# Substitutions in a minibinder against a bacterial C40 family peptidase

The surface that the binder covered on this bacterial C40 family peptidase combined an aromatic loop with polar side chains and several arginines.

Target sequence: MTLATRLLLTLALLGASASAAAAQDAPGPLAALLARGANRDGPFAKRGTAVANAVVQRAREQLGRRYRFAAASPDRGFDCSGLVKYVLKSVGVELPHNAARIAHEGERVEADTATMRPGDLLLFGRGRSTRISHVGIYIGDGRMIHASTSQRRVVETRVPARGASLNLRSVRRVLRDSTTARSGSD

Starting 64-residue binder: MKKYKFVFPFEPNKKNGIKPGEPVVFEADEPSEIRSQFEERFGEDNPKLFELFAEQMNEYMDSL

A model of the two together, with the target as the first chain:
Amino acid sequence: MTLATRLLLTLALLGASASAAAAQDAPGPLAALLARGANRDGPFAKRGTAVANAVVQRAREQLGRRYRFAAASPDRGFDCSGLVKYVLKSVGVELPHNAARIAHEGERVEADTATMRPGDLLLFGRGRSTRISHVGIYIGDGRMIHASTSQRRVVETRVPARGASLNLRSVRRVLRDSTTARSGSD
Amino acid sequence: MKKYKFVFPFEPNKKNGIKPGEPVVFEADEPSEIRSQFEERFGEDNPKLFELFAEQMNEYMDSL
Repeated sequence: MTLATRLLLTLALLGASASAAAAQDAPGPLAALLARGANRDGPFAKRGTAVANAVVQRAREQLGRRYRFAAASPDRGFDCSGLVKYVLKSVGVELPHNAARIAHEGERVEADTATMRPGDLLLFGRGRSTRISHVGIYIGDGRMIHASTSQRRVVETRVPARGASLNLRSVRRVLRDSTTARSGSD
Repeated sequence: MKKYKFVFPFEPNKKNGIKPGEPVVFEADEPSEIRSQFEERFGEDNPKLFELFAEQMNEYMDSL
């Protein structure tokens, strides 16, 4: 068994030989939380994963909310940039209520599944247009959450394929690496 | 490309020459493009005009 693989230097797990042999009820709440983190991502992304998971969870809480032009709250509904603005505000990121302006926020990310992470923002144009006309929140596994004009509500869907009516133009990462933002230390 | 028509009960501003009751047309593939067009045409600092515009936009979309 590859217990050593789980002991890569990135895993400072208490009880050093603690097995990830599943489902043992012996671990306390903290150990269970750490095991969930380890199962999903490497240790480098551990804190970033927590913030990204909060973004994804907040976006999922909005599923089914009505599409409403110029709206950015659960009670009123959302347009595409309003949903993104609302969700990212919950983790301390302020974004403009305008998809074209969001396309200039954060850092550019390559538009491929090996590089994109949950919480990344997906910016679209229609057809051959180079103008940004829509924005969604990437949630991993080739899926996104967005306020869909055609479906008139917030939905989870596959990221549109290349050549679809909505074409991915840009990917923006607005979530910071929490390891570089450690409080107080320098 | 879709056409979105809006009507204001008052003159929205004098530099545009738009009369009360005259249709104002925006052409866009998605509603999100219209916010930028509105800001270019009427400015970003016109919240009362934008709210009236947004109400008409949502009424139109609700009628679909």

The binder's second helix lay along the target loop from Y67 to A70. Its first helix and flanking loops reached target H97, N98, R101, R126, S133 and T149. All structures and outcomes here were computed, and no binding was measured.

## Trial 1: L64→I

According to the structural model, L64→I left binding essentially unaffected. Both isomers only grazed target R152 from the binder's C-terminus, so their branching seemed to matter little. Leucine stayed.

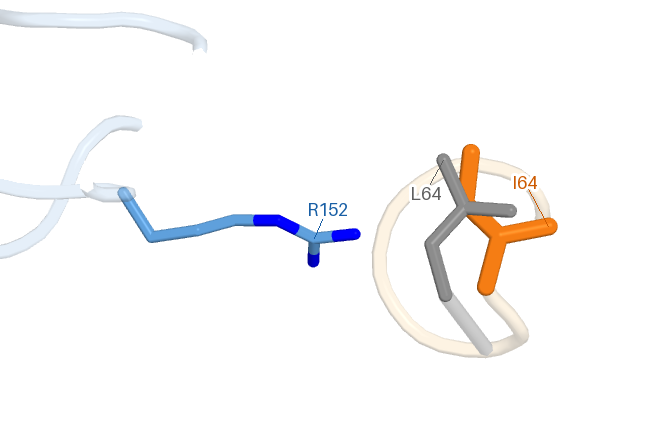
L64→I beside target R152, with the old side chain gray, the new one orange and target residues blue. The close-ups each come from a single predicted structure, whose polar contacts are dashed; a bond that most other predictions lack is treated as absent in the text.

## Trial 2: F53→M

The predicted outcome of F53→M was a gain in binding. Both residues rested against target F69 from the second helix, so the contacts alone did not explain it. Flexible methionine may have fitted the ring better. This design became the running best.

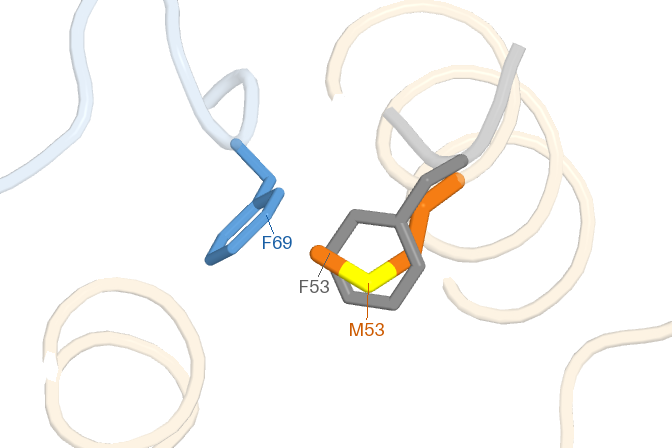
F53→M with target F69.

## Trial 3: N58→Q

Upon N58→Q, the complex was predicted to form less readily. Glutamine kept the contact with target R68 and the hydrogen bond to the F69 backbone, but no longer nestled against F69. Binder D62 also lost its salt bridge to R68, suggesting that the longer side chain disturbed its surroundings. Asparagine stayed.

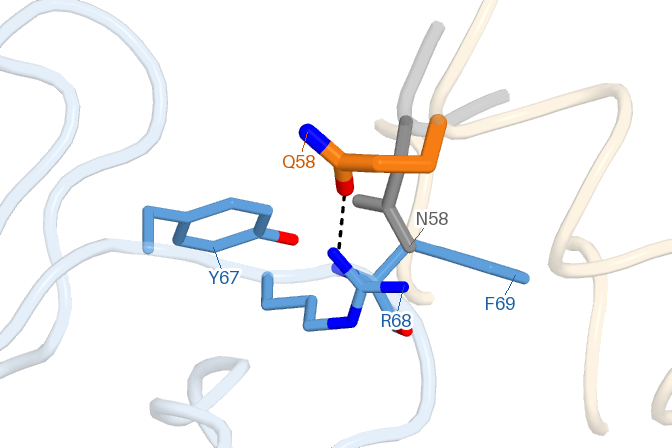
N58→Q with target Y67, R68 and F69.

## Trial 4: A54→P

A54→P was modelled as affinity-reducing. Proline kept alanine's contact with target F69 and added A70. However, it lacks a backbone amide hydrogen and probably strained the second helix. It was discarded.

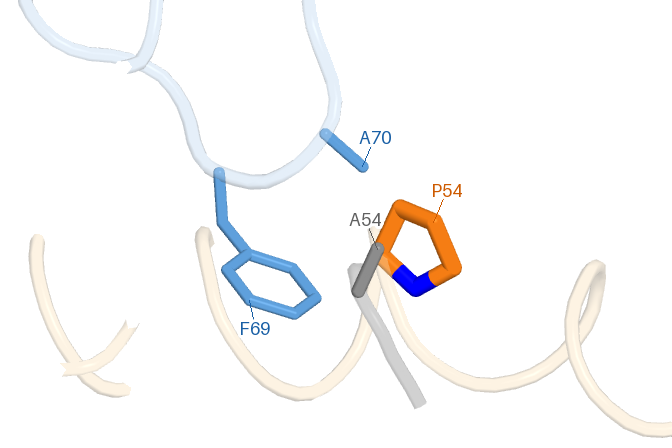
A54→P with target F69 and A70.

## Trial 5: P31→S

P31→S was a predicted regression from the running best. At the start of the first helix, proline touched target F69 and T149, whereas serine touched only F69. The ring likely supplied useful nonpolar surface and rigidity, and it was retained.

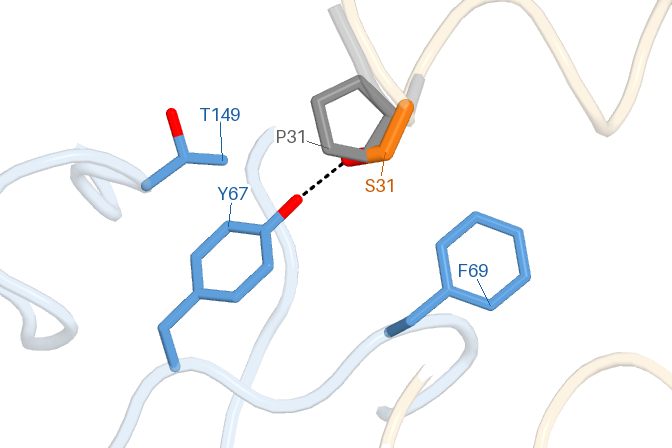
P31→S with target Y67, F69 and T149.

## Trial 6: E51→M

In the model, E51→M made no appreciable difference to binding. Glutamate, in the second helix, only brushed target R76, and methionine made no lasting target contact. The position appeared peripheral, and the running best stood.

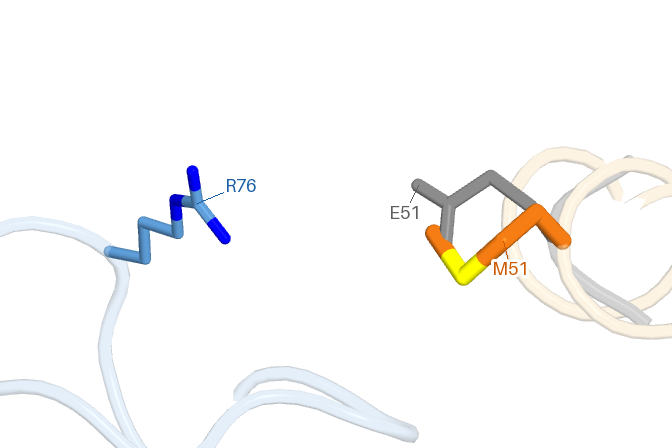
E51→M with target R76.

## Trial 7: M61→Q

The computed result of M61→Q was weaker binding. The backbone hydrogen bond to target R152 survived, but the contact with Y67 disappeared. A polar amide was presumably a poorer partner for that ring than methionine, which stayed at this site late in the second helix.

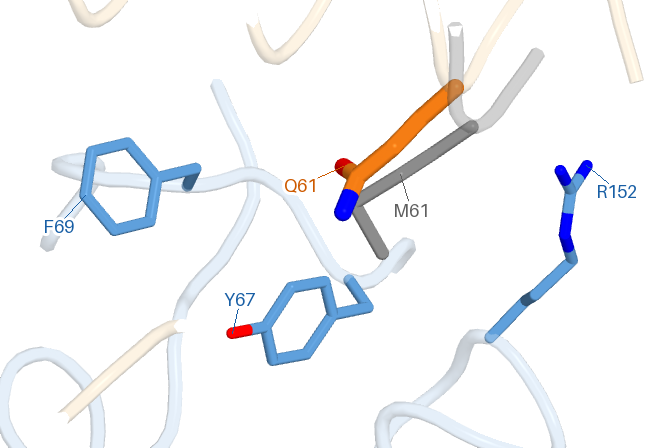
M61→Q with target Y67, F69 and R152.

## Trial 8: E51→K

After E51→K, the complex was expected to form about as readily as before. Lysine had no persistent target contact, although binder L64 gained a backbone hydrogen bond to target R152. Tolerance of a charge reversal suggested that the faint contact with target R76 contributed little. Lysine was not adopted.

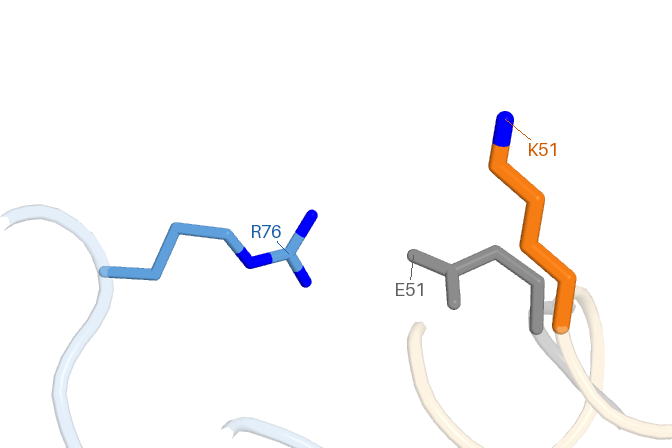
E51→K with target R76.

## Trial 9: A54→Y

The prediction for A54→Y was reduced affinity. Tyrosine touched target F69 and A70, and binder R35 also reached A70. Yet binder I34 and F50 lost contact with F69, and R35 no longer leaned on target N98. The bulky ring probably displaced its neighbours. Together with the proline result, this argued for a small, helix-friendly residue, and alanine stayed.

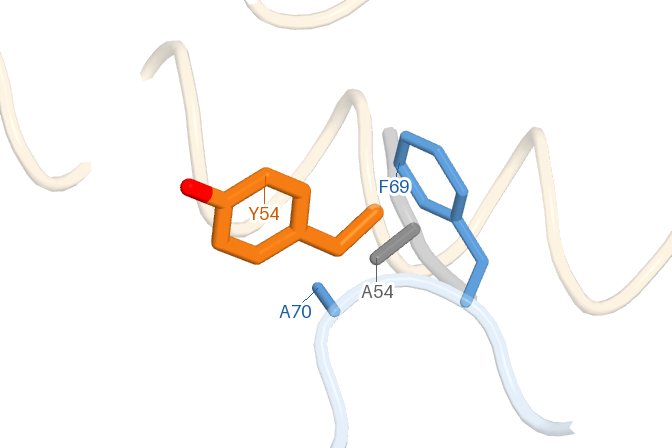
A54→Y with target F69 and A70.

## Trial 10: S36→V

S36→V fell behind the running best in predicted binding. Serine, in the first helix, hydrogen-bonded to target N98. Valine, lacking a hydroxyl, touched target A100 instead, while binder E40 gained a salt bridge to target R131. These contacts apparently could not replace the hydrogen bond, and serine was kept.

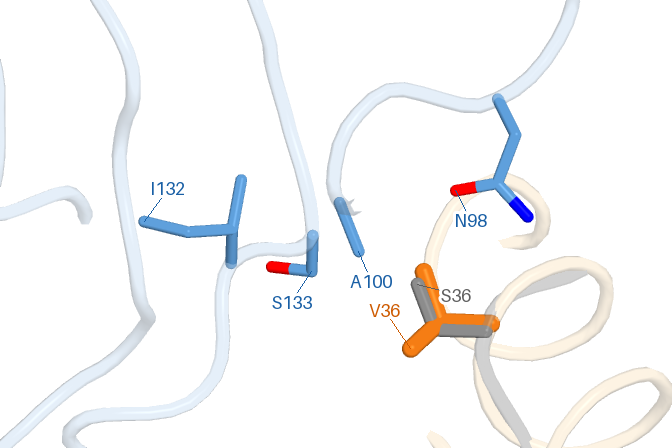
S36→V with target N98, A100, I132 and S133, the old binder laid onto the new pose.

## Trial 11: M53→Q

According to the model, M53→Q decreased binding. Glutamine still touched target F69, so no lost contact accounted for the change. It resembles methionine in length and flexibility but is polar. The three residues compared here suggested a preference for a side chain both pliable and hydrophobic. Methionine remained.

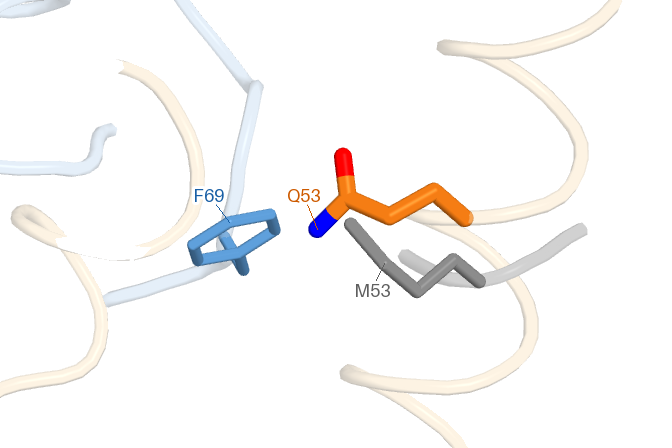
M53→Q with target F69.

## Trial 12: N58→W

The predicted outcome of N58→W was a loss of binding. Tryptophan reached target R76 and preserved both the R68 contact and the hydrogen bond to the F69 backbone. Like glutamine, however, it gave up packing against F69 and cost binder D62 its salt bridge to R68. The site seemed to suit compact asparagine, which stayed.

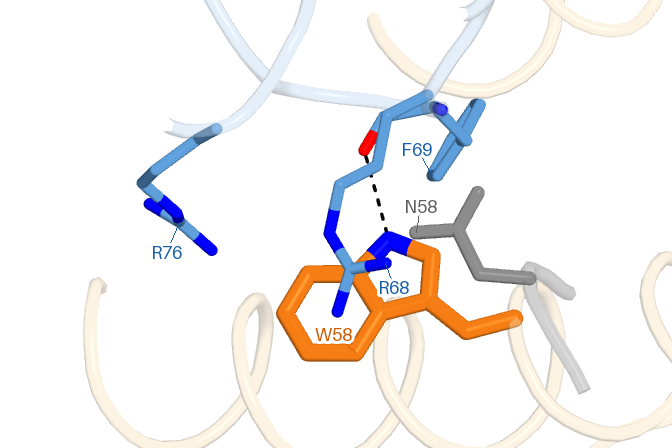
N58→W with target R68, F69 and R76.

## Trial 13: R35→Y

Upon R35→Y, the modelled complex formed more readily. From the first helix, arginine had lain against target H97 and N98 and hydrogen-bonded to the H97 backbone. Tyrosine lay against both and also F69, with hydrogen bonds to target D79, H97 and the A70 backbone.

Elsewhere, binder L64 settled against target R152, and binder E39 lost its hydrogen bond to N98. A ring tipped with a hydroxyl plausibly suited a site with both aromatic and polar partners. Y35 joined M53 in the running best.

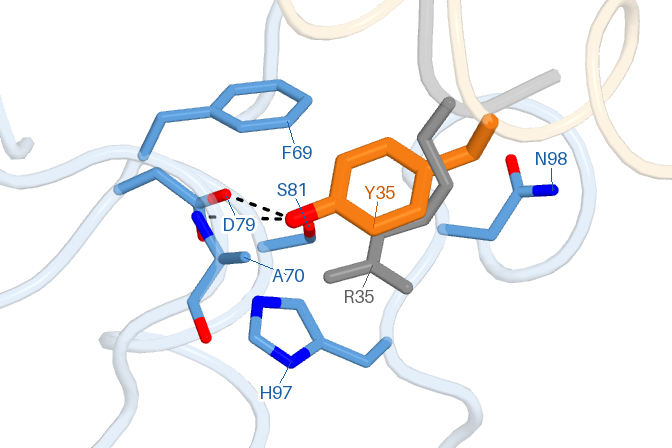
R35→Y with target F69, A70, D79, S81, H97 and N98.

## Trial 14: M61→W

M61→W was computed to lower affinity. Tryptophan touched target Y67, F69 and R152, and binder E51 gained a salt bridge to target R76. However, the backbone hydrogen bond to R152 vanished, as did binder L64's contact with it. The large ring may have shifted the binder's C-terminal end. Methionine, which alone combined Y67 packing with that hydrogen bond, was retained.

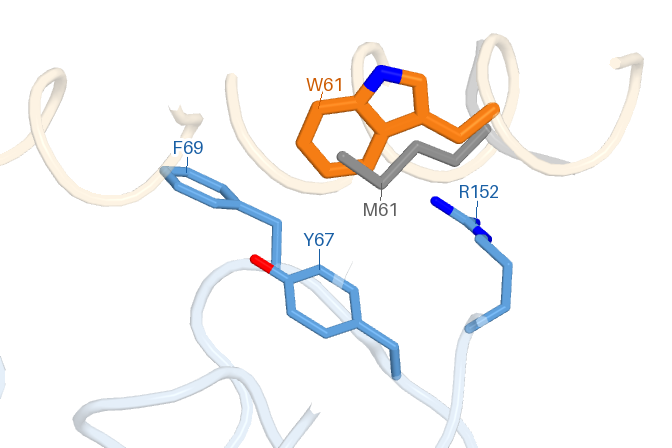
M61→W with target Y67, F69 and R152.

## Trial 15: E30→D

E30→D was a large predicted regression from the running best. In the loop before the first helix, aspartate preserved the salt bridge to target R126 and the hydrogen bond to T149, but traded packing against S133 for T149. Binder D29 lost contact with R126, and both D29 and E33 lost salt bridges to target R131.

Binder E33, Y35 and E39 gained contacts with target R126, D79 and N98, respectively, without making up the deficit. The shorter side chain probably pulled the acidic segment out of position. Glutamate stayed.

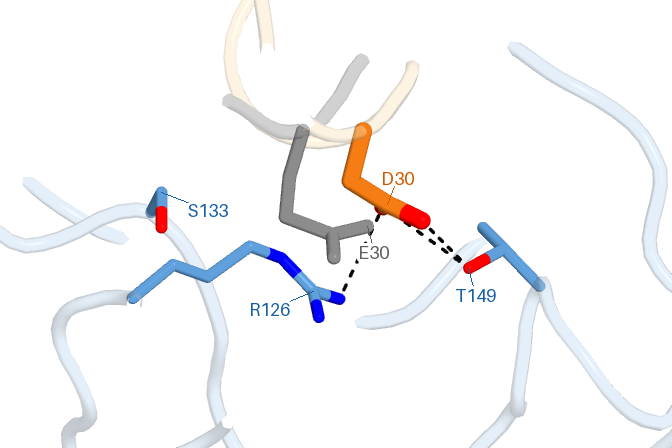
E30→D with target R126, S133 and T149.

## Trial 16: E39→Y

In the structural model, E39→Y sharply decreased binding. Glutamate formed a salt bridge from the first helix to target R101, whereas neutral tyrosine merely skimmed N98. Binder D29 and E33 lost their salt bridges to target R131, and Y35 no longer rested against H97. Removing the charged anchor may have shifted the whole helix. The substitution was rejected.

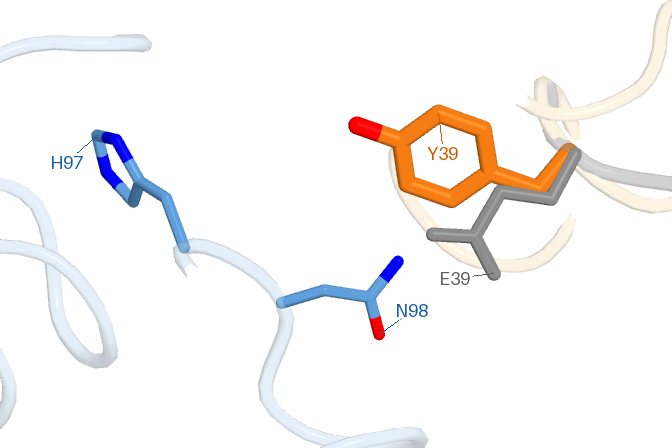
E39→Y with target H97 and N98, the old binder laid onto the new pose.

## The final design

The best design overall carried F53→M and R35→Y. It was predicted to bind far better than the starting binder, and its interface was modelled with confidence.

Final sequence: MKKYKFVFPFEPNKKNGIKPGEPVVFEADEPSEIYSQFEERFGEDNPKLFELMAEQMNEYMDSL

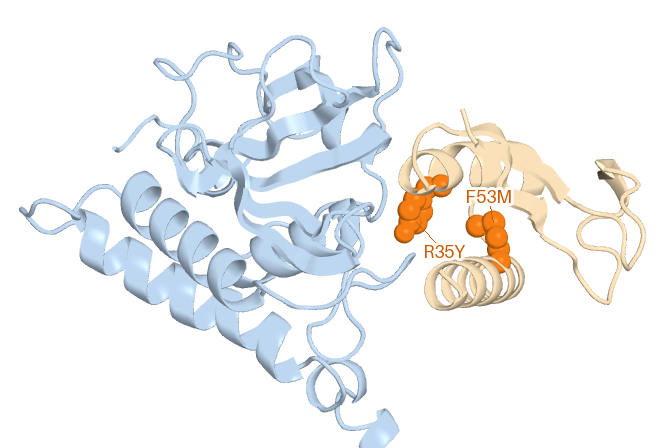
The final complex, with the target pale blue, the binder pale orange and the side chains that differ from the start as orange spheres.

## What this target wants from a binder

The predictions favored a close, largely hydrophobic fit around target F69, supplied by binder P31, I34, Y35, F50, M53, A54 and M57. They preferred proline at 31, flexible methionine at 53 and small alanine at 54. Tyrosine at 35 linked this cluster to the target's polar D79 and H97. Further along, compact N58 suited the R68–F69 loop, and M61 covered target Y67 while its backbone bonded to R152.

Around this core, the predictions favored acidic binder residues facing target arginines: E30 at R126, D29 and E33 at R131, E39 and E44 at R101, and D62 at R68. The hydroxyl of binder S36 suited target N98. Binder positions 51 and 64 tolerated the substitutions tried.

The changes to avoid were proline at 54, larger residues at 54, 58 or 61, polar replacements at 31, 53 or 61, and valine at 36. Shortening E30 and replacing E39 with tyrosine carried the largest predicted costs.